# Designing a Nanobody Interface Against a Histidine Kinase

The target is a histidine kinase from *Methanothermobacter*, possibly a single domain of it.

Target sequence, numbered sequentially from its first residue: MSMSMIHEKLYRSENLSDIDVRGYIEGLVRSIMFSYQKPDQRVDVRFDLDDVKLNIDTIMPLGLIINELVTNAFKYAFPNGDGELLVSLKRRGDNFVLRVADNGVGLPSDFSLDNLRSLGMLLVRNLTGQLDGTLEYTSGSGTEFQIEFSEIRYAERF

Starting nanobody, also numbered sequentially: EVQLLESGGGLVQAGDSLRLSCAASGRTSGIEIMGWFRQAPGKEREFVAAITADGKVRYYADSVKGRFTISRDNAKNTVYLQMNSLKPEDTAIYYCAATMVDPFLGVFGPSGYGYWGQGTQVTVSS

This is the structural model for those sequences.
């Protein structure tokens, strides 16, 4: 199952203003796991997802962010094969907080090893901006991204 | 050139809070990221926190996540580090650092920063 298959299902939905985020995120992450998990890799994926609905204009950049962050975890975080990945979406007042956290090796200090990850992080920063959100990025004995955002809505002008 | 001046250090007890400030002066218009490093006795300088010029992206070391908060006041070209729930292992000289070029993931290492302050001592007694 791929991102394009999940994306296609979203566009065929008759409720583009009211999409089930839990089902979308779980499906997307499991599709990434199927595509990127290596044969000798054992990554335990955990979900902590509120039951919320969001419109398509919000879910599309959110999905691209999740795709980049989760793909990077499978590619880079677990060179020894084993670990844990948490994907969380929680309501916080009128906002939402996405967390993607791993207990892997964290980030290297060398720019040359990170060229592709640096480009992916530029994408994540740009998409966070599309959500009018903020990004917190923690590295140490693992890596954590936390993005606080609001549903994309046109301001009422009338 | 850019000059960075730290303030707010001192002696406190475990569990206390401190707020560090770093004022940037000189040719500040090109600064992309400002941040904080610290150096404890006998240890190498380690990353603490950093913030982008627009304030939208913040970076933290795992050891300070949830206790320290970085923020900035663009009108004053000043970055703050609010340090809560201080522990004896937070004892160090804290250095402000700045870079004119977004180092992306190199933000966590000292080599990504071209400008450094003189440091301010933080001592946390048990």
């Amino acid at each position: 199952m791929s991102m394009s298959m999940i994306h296609e299902k979203l566009y065929r939905s008759e409720n583009l203003s009211d999409i089930d985020v839990r089902g979308y995120i779980e499906g997307l992450v499991r599709s990434i796991m199927f595509s990127y998990q290596k044969p000798d890799q054992r990554v335990d994926v955990r979900f902590d997802l509120d039951d919320v609905k969001l419109n398509i204009d919000t879910i599309m950049p959110l999905g691209l962010i999740i795709n980049e962050l989760v793909t990077n975890a499978f590619k880079y975080a677990f060179p020894n094969g084993d670990g844990e990945l948490l994907v969380s979406l929680k309501r916080r007042g009128d906002n939402f907080v996405l967390r993607v956290a791993d207990n892997g090796v964290g980030l290297p200090s060398d720019f040359s090893l990170d060229n592709l990850r640096s480009l992916g992080m530029l994408l994540v920063r740009n998409l966070t901006g599309q959500l009018d959100g903020t990004l917190e990025y923690t590295s140490g004995s693992g890596t954590e991204f936390q993005i606080e955002f609001s549903e994309i809505r046109y301001a009422e002008r009338f | 050139e850019v000059q960075l001046l730290e303030s707010g250090g001192g002696l406190v007890q475990a569990g206390d809070s401190l707020r560090l400030s770093c004022a940037a002066s000189g040719r500040t218009s090109g600064i992309e990221i400002m941040g904080w490093f610290r150096q404890a006795p006998g240890k190498e300088r380690e990353f603490v926190a950093a913030i982008t010029a627009d304030g939208k992206v913040r970076y933290y070391a795992d050891s300070v996540k949830g206790r320290f908060t970085i923020s900035r006041d663009n009108a004053k070209n000043t970055v703050y580090l609010q340090m809560n729930s201080l522990k004896p292992e937070d004892t160090a000289i804290y250095y402000c650092a700045a870079t004119m070029v977004d180092p992306f993931l190199g933000v966590f290492g000292p080599s990504g920063y071209g400008y450094w302050g003189q440091g301010t001592q933080v001592t946390v007694s048990s």

Every structure and every ranking below comes from computation, not from a binding measurement.

## Trial 1: Val57 to Gln and Leu105 to Asn

Trial 1 changed Val57 in CDR2 to Gln and Leu105 in CDR3 to Asn. The pair ranked far worse than the parent, here the starting design. In the parent, Val57 touched the target's Arg125 and Leu135, while Leu105 lay against Leu107, Arg117, Met121 and Tyr137. The variant's pose was too uncertain to read new contacts. Both edits put polar side chains where nonpolar ones had been, a likely reason for the drop. The parent stayed.

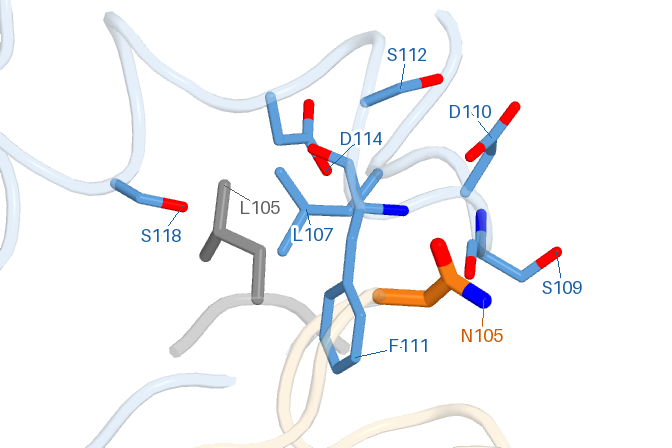
Leu105 to Asn laid onto the parent's pose, with the old side chain gray, the new one orange, and target residues including Leu107, Phe111 and Ser118 blue. Only one of the repeated predictions is pictured each time, with dashes for its possible hydrogen bonds; some don't hold up in repeat predictions, and the text doesn't count them.

## Trial 2: Arg58 to Asn and Pro103 to Trp

Here Arg58 in CDR2 became Asn and Pro103 in CDR3 became Trp, and the modelled interface deteriorated badly. Arg58 had formed a salt bridge with the target's Glu136 and backbone hydrogen bonds with Leu135 and Tyr137; Pro103 had no steady contact. No reliable pose emerged for the variant. Asn carries no charge and cannot replace the salt bridge, which may account for part of the loss, though Trp103's share is unknown. The parent was kept.

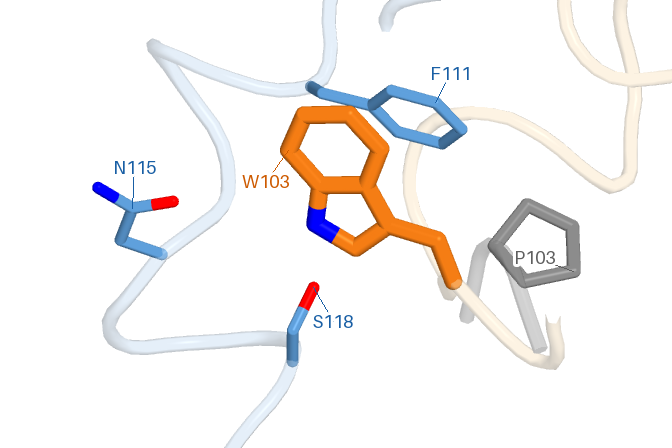
Pro103 to Trp laid onto the parent's pose, with target residues Phe111, Asn115 and Ser118.

## Trial 3: Leu105 to His and Phe108 to Leu

These two CDR3 edits, Leu105 to His and Phe108 to Leu, were together predicted to be strongly deleterious. Leu105 had its four target neighbors, Leu107, Arg117, Met121 and Tyr137, and Phe108 touched Leu107, Tyr137 and Ser139. The variant's contacts could not be trusted. His is more polar than Leu and may suit that largely nonpolar patch less well, but the trial cannot separate the two edits. The parent did not change.

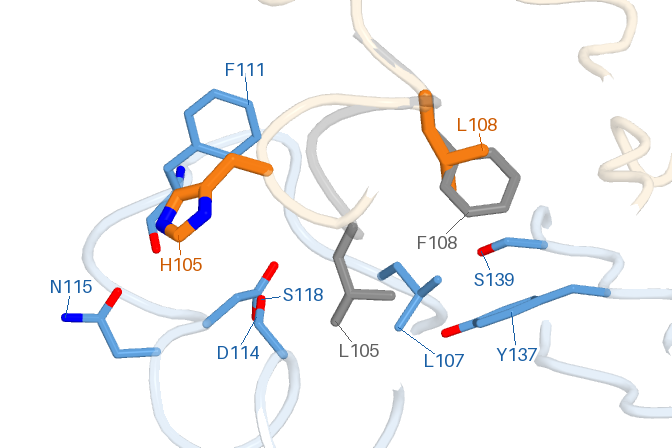
Leu105 to His and Phe108 to Leu laid onto the parent's pose, with target residues including Leu107, Phe111, Tyr137 and Ser139.

## Trial 4: Phe104 to Ser and Leu105 to Tyr

With Phe104 changed to Ser and Leu105 to Tyr, both in CDR3, the design ranked worse than the parent, a plain loss rather than a large one. Phe104 had rested against the target's Ser118 and Leu122, beside the patch held by Leu105. The variant's pose was again unsettled. Ser is small and polar, so it probably gave up nonpolar contact at 104; what Tyr105 did is unclear. The parent remained in place.

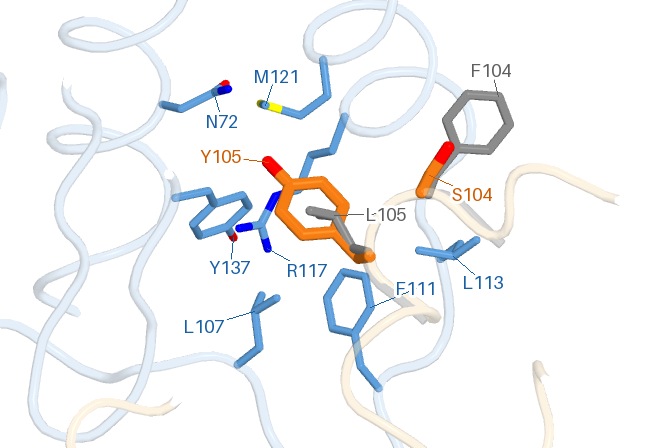
Leu105 to Tyr and Phe104 to Ser, with target residues including Leu107, Arg117, Met121 and Tyr137.

## Trial 5: Lys56 to Gly and Val57 to Thr

Trial 5 altered two neighbors in CDR2, Lys56 to Gly and Val57 to Thr, and predicted affinity was far lower. Lys56 had paired its positive charge with the target's Asp132 and shared a backbone hydrogen bond with Leu135; Val57 had touched Arg125 and Leu135. The model was not sure where the variant sits. Gly has no side chain, so the salt bridge to Asp132 could not survive, a plausible cause. The parent carried on.

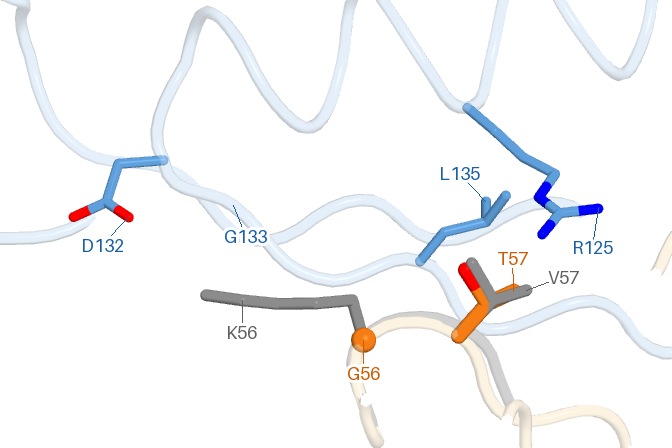
Lys56 to Gly and Val57 to Thr laid onto the parent's pose, with target residues Arg125, Asp132, Gly133 and Leu135.

## Trial 6: Tyr59 to Trp and Gly106 to Asp

Tyr59 in CDR2 was changed to Trp and Gly106 in CDR3 to Asp, and the result ranked far worse. Tyr59 had lain against the target's Tyr137, and Gly106 had made only slight contact with Phe111. Without a dependable pose, the contacts do not show which edit did the damage. The parent was retained.

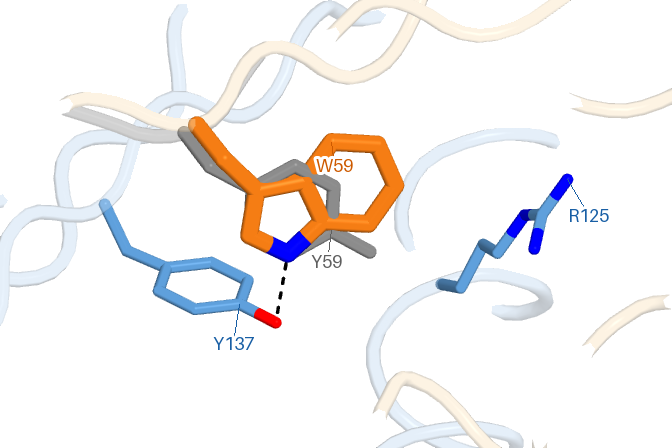
Tyr59 to Trp, with target residues Arg125 and Tyr137.

## Trial 7: Pro103 to Met and Gly106 to Leu

Two CDR3 edits, Pro103 to Met and Gly106 to Leu, were jointly predicted to be highly deleterious. Neither original residue did much at the interface: Pro103 had no steady contact, and Gly106 only grazed the target's Phe111. The variant gave no trustworthy pose, so the lost contacts do not explain so large a drop. The parent was unchanged.

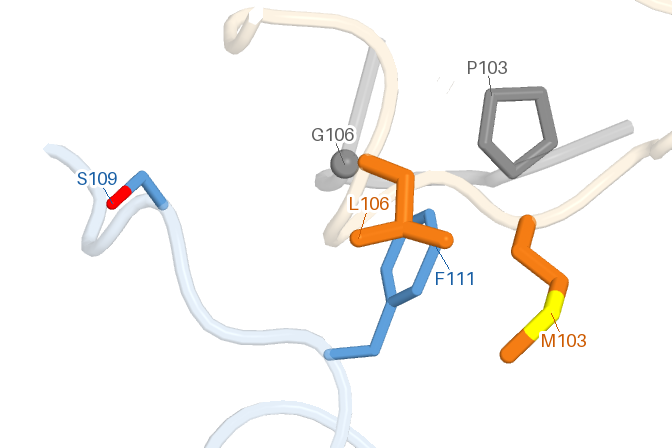
Pro103 to Met and Gly106 to Leu laid onto the parent's pose, with target residues Ser109 and Phe111.

## Trial 8: Phe104 to Val

This single CDR3 edit, Phe104 to Val, ranked far better than the parent. Phe104 had touched the target's Ser118 and Leu122; Val104 touched both and also Met121. Elsewhere, Val57 lost Arg125 and Leu105 lost Leu107. A compact nonpolar side chain seems to suit this helical surface better than a bulky ring. Val104 was carried forward in a new parent.

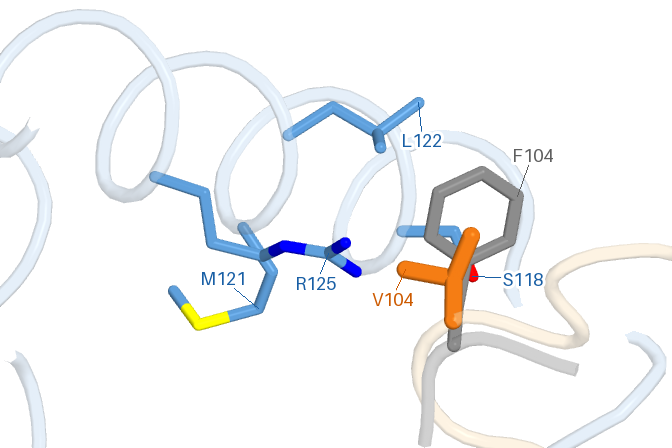
Phe104 to Val, with target residues Ser118, Met121, Leu122 and Arg125.

## Trial 9: Arg58 to Tyr

Arg58 to Tyr, tried alone, made the modelled interface far worse. In the parent, Arg58 still held its salt bridge with the target's Glu136 and its backbone hydrogen bonds with Leu135 and Tyr137. The variant's pose was not reliable. Tyr is neutral and cannot restore the charge pairing, which probably matters here, as it may have for Asn in Trial 2. The parent kept Arg58.

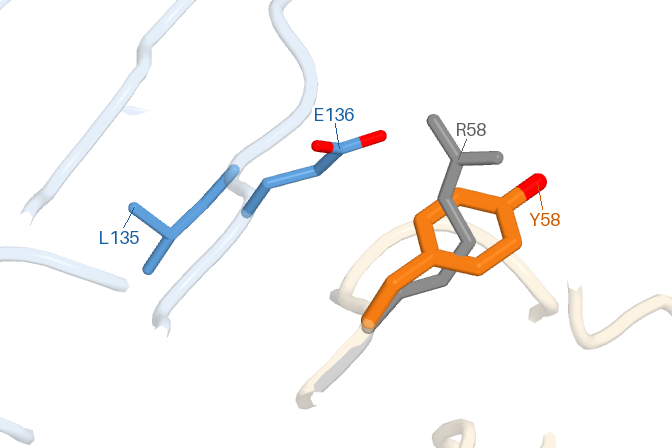
Arg58 to Tyr laid onto the parent's pose, with target residues Leu135 and Glu136.

## Trial 10: Lys56 to Arg and Tyr59 to His

In CDR2, Lys56 became Arg and Tyr59 became His, and the pair ranked far worse. Arg56 kept the salt bridge with the target's Asp132 and the backbone bond with Leu135, and added a hydrogen bond to the backbone of Gly133. His59 still touched Tyr137 and bonded to it, but lost Tyr59's hydrogen bond to Arg125. Other contacts were both gained and lost, and they do not explain the size of the fall. Neither edit was kept.

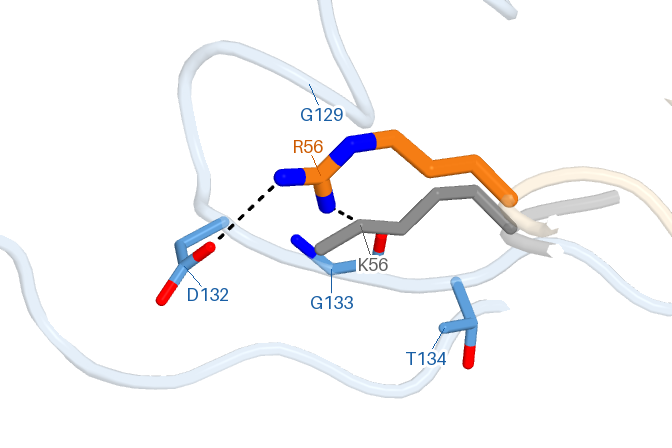
Lys56 to Arg, with target residues Gly129, Asp132, Gly133 and Thr134.

## Trial 11: Lys56 to Arg and Val57 to Thr

Lys56 to Arg returned, now with Val57 to Thr, and the combination was predicted to be beneficial. Arg56 again paired with the target's Asp132 and bonded to the backbone of Gly133, and it also touched Gly129. Thr57 met Arg125 as well as Leu135, where Val57 had touched only Leu135. Lys65, in the framework, gained a salt bridge with Glu136. Arg keeps Lys's positive charge and can form more hydrogen bonds, which may have helped, but the two edits were not separated. Both entered the new parent.

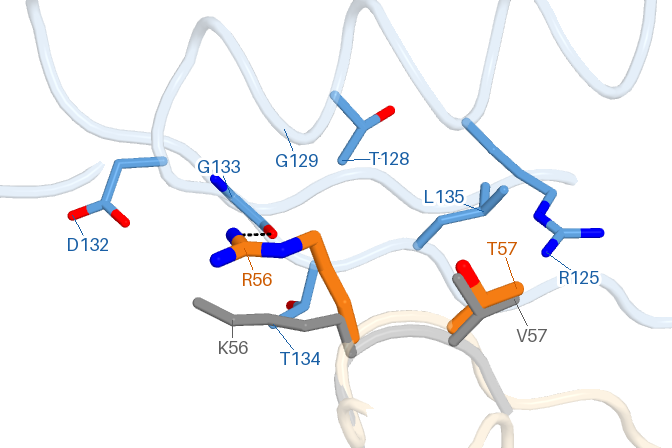
Lys56 to Arg and Val57 to Thr, with target residues including Arg125, Asp132, Gly133 and Leu135.

## Trial 12: Tyr59 to Asn and Phe108 to Leu

Tyr59 in CDR2 changed to Asn and Phe108 in CDR3 to Leu, and predicted affinity was much lower. Asn59 still touched the target's Tyr137 but lost the hydrogen bond to Arg125. Phe108 had touched Leu107, Tyr137 and Ser139; Leu108 touched only Phe111. Framework residues Tyr60 and Asp62 also lost backbone hydrogen bonds with Ser139. Leu is smaller than Phe and not aromatic, so it may fill this site less well. The parent stood.

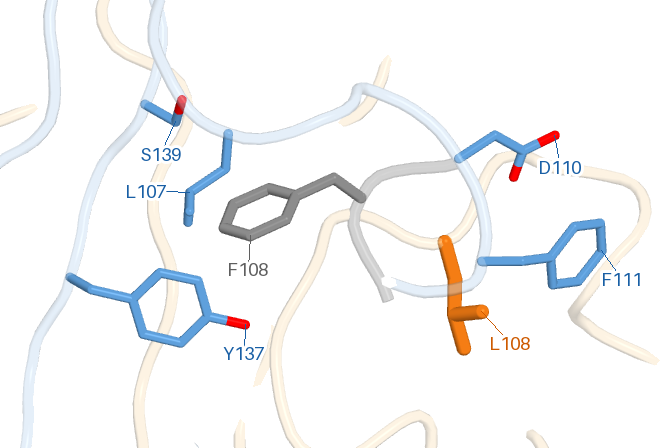
Phe108 to Leu, with target residues including Leu107, Phe111, Tyr137 and Ser139.

## Trial 13: Val104 to Tyr

Val104 to Tyr, a lone CDR3 edit, ranked far worse than the parent. Val104 had touched the target's Ser118, Met121 and Leu122. Tyr104 kept Ser118 and Leu122 and reached Leu113, but lost Met121, as did its neighbor Leu105. Tyr is both larger and more polar than Val, a likely poor match for this spot. Val104 stayed in the parent.

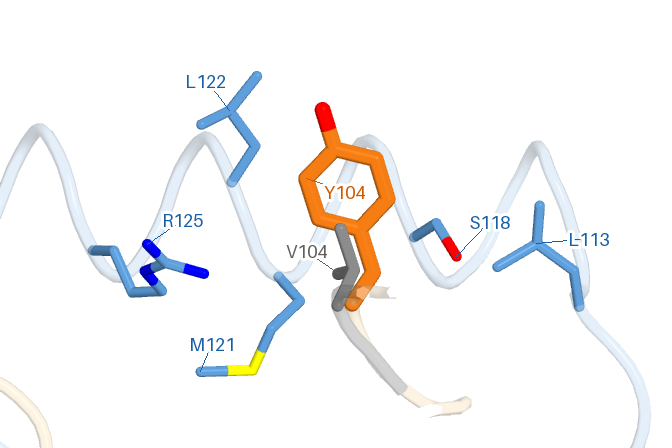
Val104 to Tyr, with target residues including Leu113, Ser118, Met121 and Leu122.

## Trial 14: Asp102 to Gln and Gly109 to Leu

Asp102 to Gln and Gly109 to Leu, both in CDR3, were together predicted to be severely deleterious. Asp102 had formed a salt bridge with the target's Arg125, while Gly109 had only brushed Ser109. The variant's placement was uncertain. Gln is neutral and cannot keep the salt bridge, a reasonable partial explanation, with Leu109's effect unresolved. The parent was not replaced.

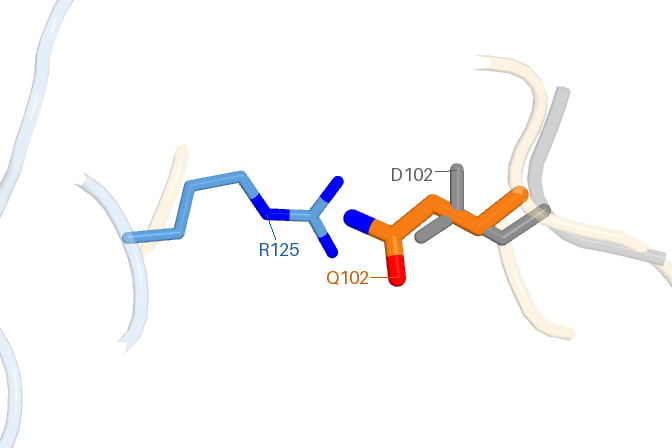
Asp102 to Gln laid onto the parent's pose, with target residue Arg125.

## Trial 15: Gly106 to Glu and Gly109 to Tyr

Two CDR3 glycines were replaced, Gly106 by Glu and Gly109 by Tyr, and the modelled interface improved. Glu106 touched the target's Phe111. Tyr109 met Leu107, Pro108, Asp110 and Phe111, and its side chain bonded to the backbone of Pro108. In exchange, Tyr59 lost its hydrogen bond to Arg125 and Leu105 its contact with Leu107. The large aromatic ring probably added contact that Gly could not, though the edits were tested only together. Both joined the new parent.

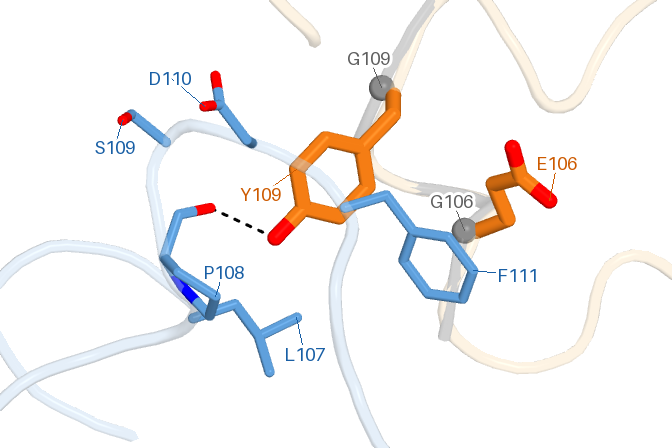
Gly109 to Tyr and Gly106 to Glu, with target residues Leu107, Pro108, Ser109, Asp110 and Phe111.

## Trial 16: Thr57 to Val and Val104 to Phe

The last trial put back the starting residues at two positions, Thr57 to Val in CDR2 and Val104 to Phe in CDR3, and the design ranked worse. Val57 touched the target's Leu135, just as Thr57 had. Phe104 kept Ser118 and Leu122 but lost Met121. The bulkier ring may again fit less well, in line with Trial 8, although Val57 could have contributed. The parent survived.

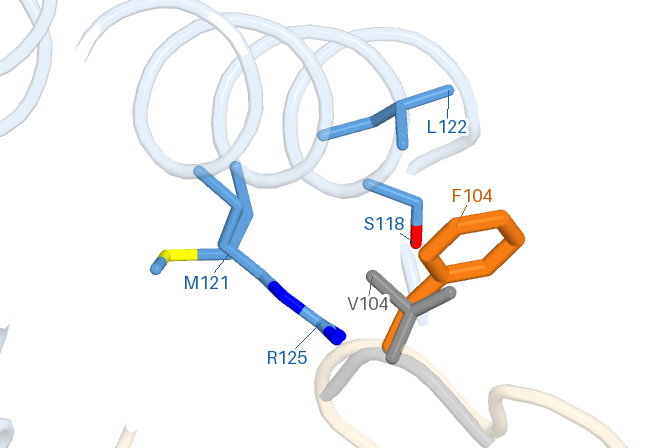
Val104 to Phe, with target residues Ser118, Met121, Leu122 and Arg125.

## The best design

The best design overall is the parent from Trial 15, which carries Lys56 to Arg, Val57 to Thr, Phe104 to Val, Gly106 to Glu and Gly109 to Tyr. It ranked far better than the starting nanobody, and its predicted interface is confident.

Final sequence: EVQLLESGGGLVQAGDSLRLSCAASGRTSGIEIMGWFRQAPGKEREFVAAITADGRTRYYADSVKGRFTISRDNAKNTVYLQMNSLKPEDTAIYYCAATMVDPVLEVFYPSGYGYWGQGTQVTVSS

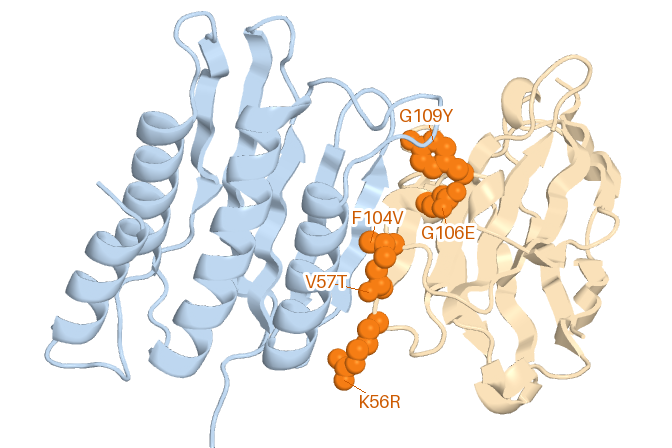
The whole final complex, with the target pale blue, the binder pale orange, and the side chains that differ from the start as orange spheres.

## What this target wants from a binder

The predictions favor matching charges along CDR2. A positive side chain at 56 pairs with the target's Asp132, and Arg at 58 pairs with Glu136; Tyr58 alone cost a great deal. Arg56 did well beside Thr57 but not beside His59, so its own value remains open. Tyr59 is best left alone: Trp, His and Asn all came with large losses, though always alongside another edit.

In CDR3, position 104 has the clearest lesson. It favors a small nonpolar side chain against Ser118, Met121 and Leu122. Val beat Phe when tested alone, Tyr alone was much worse, and Ser did poorly in a pair. Leu105 and Phe108 appear to want to stay nonpolar, and Phe108 aromatic, but their replacements were tested only in pairs. Asp102 offers a negative charge to Arg125, and its one neutral replacement came with a large loss.

At 106 and 109, Glu and Tyr together favored the loop around Phe111, whereas Asp or Leu at 106 and Leu at 109 appeared in losing pairs. Pro103 is safest unchanged, for reasons the contacts do not reveal. Above all, the predictions advise against removing charges that face Asp132, Glu136 or Arg125, and against placing bulk or polarity at 104.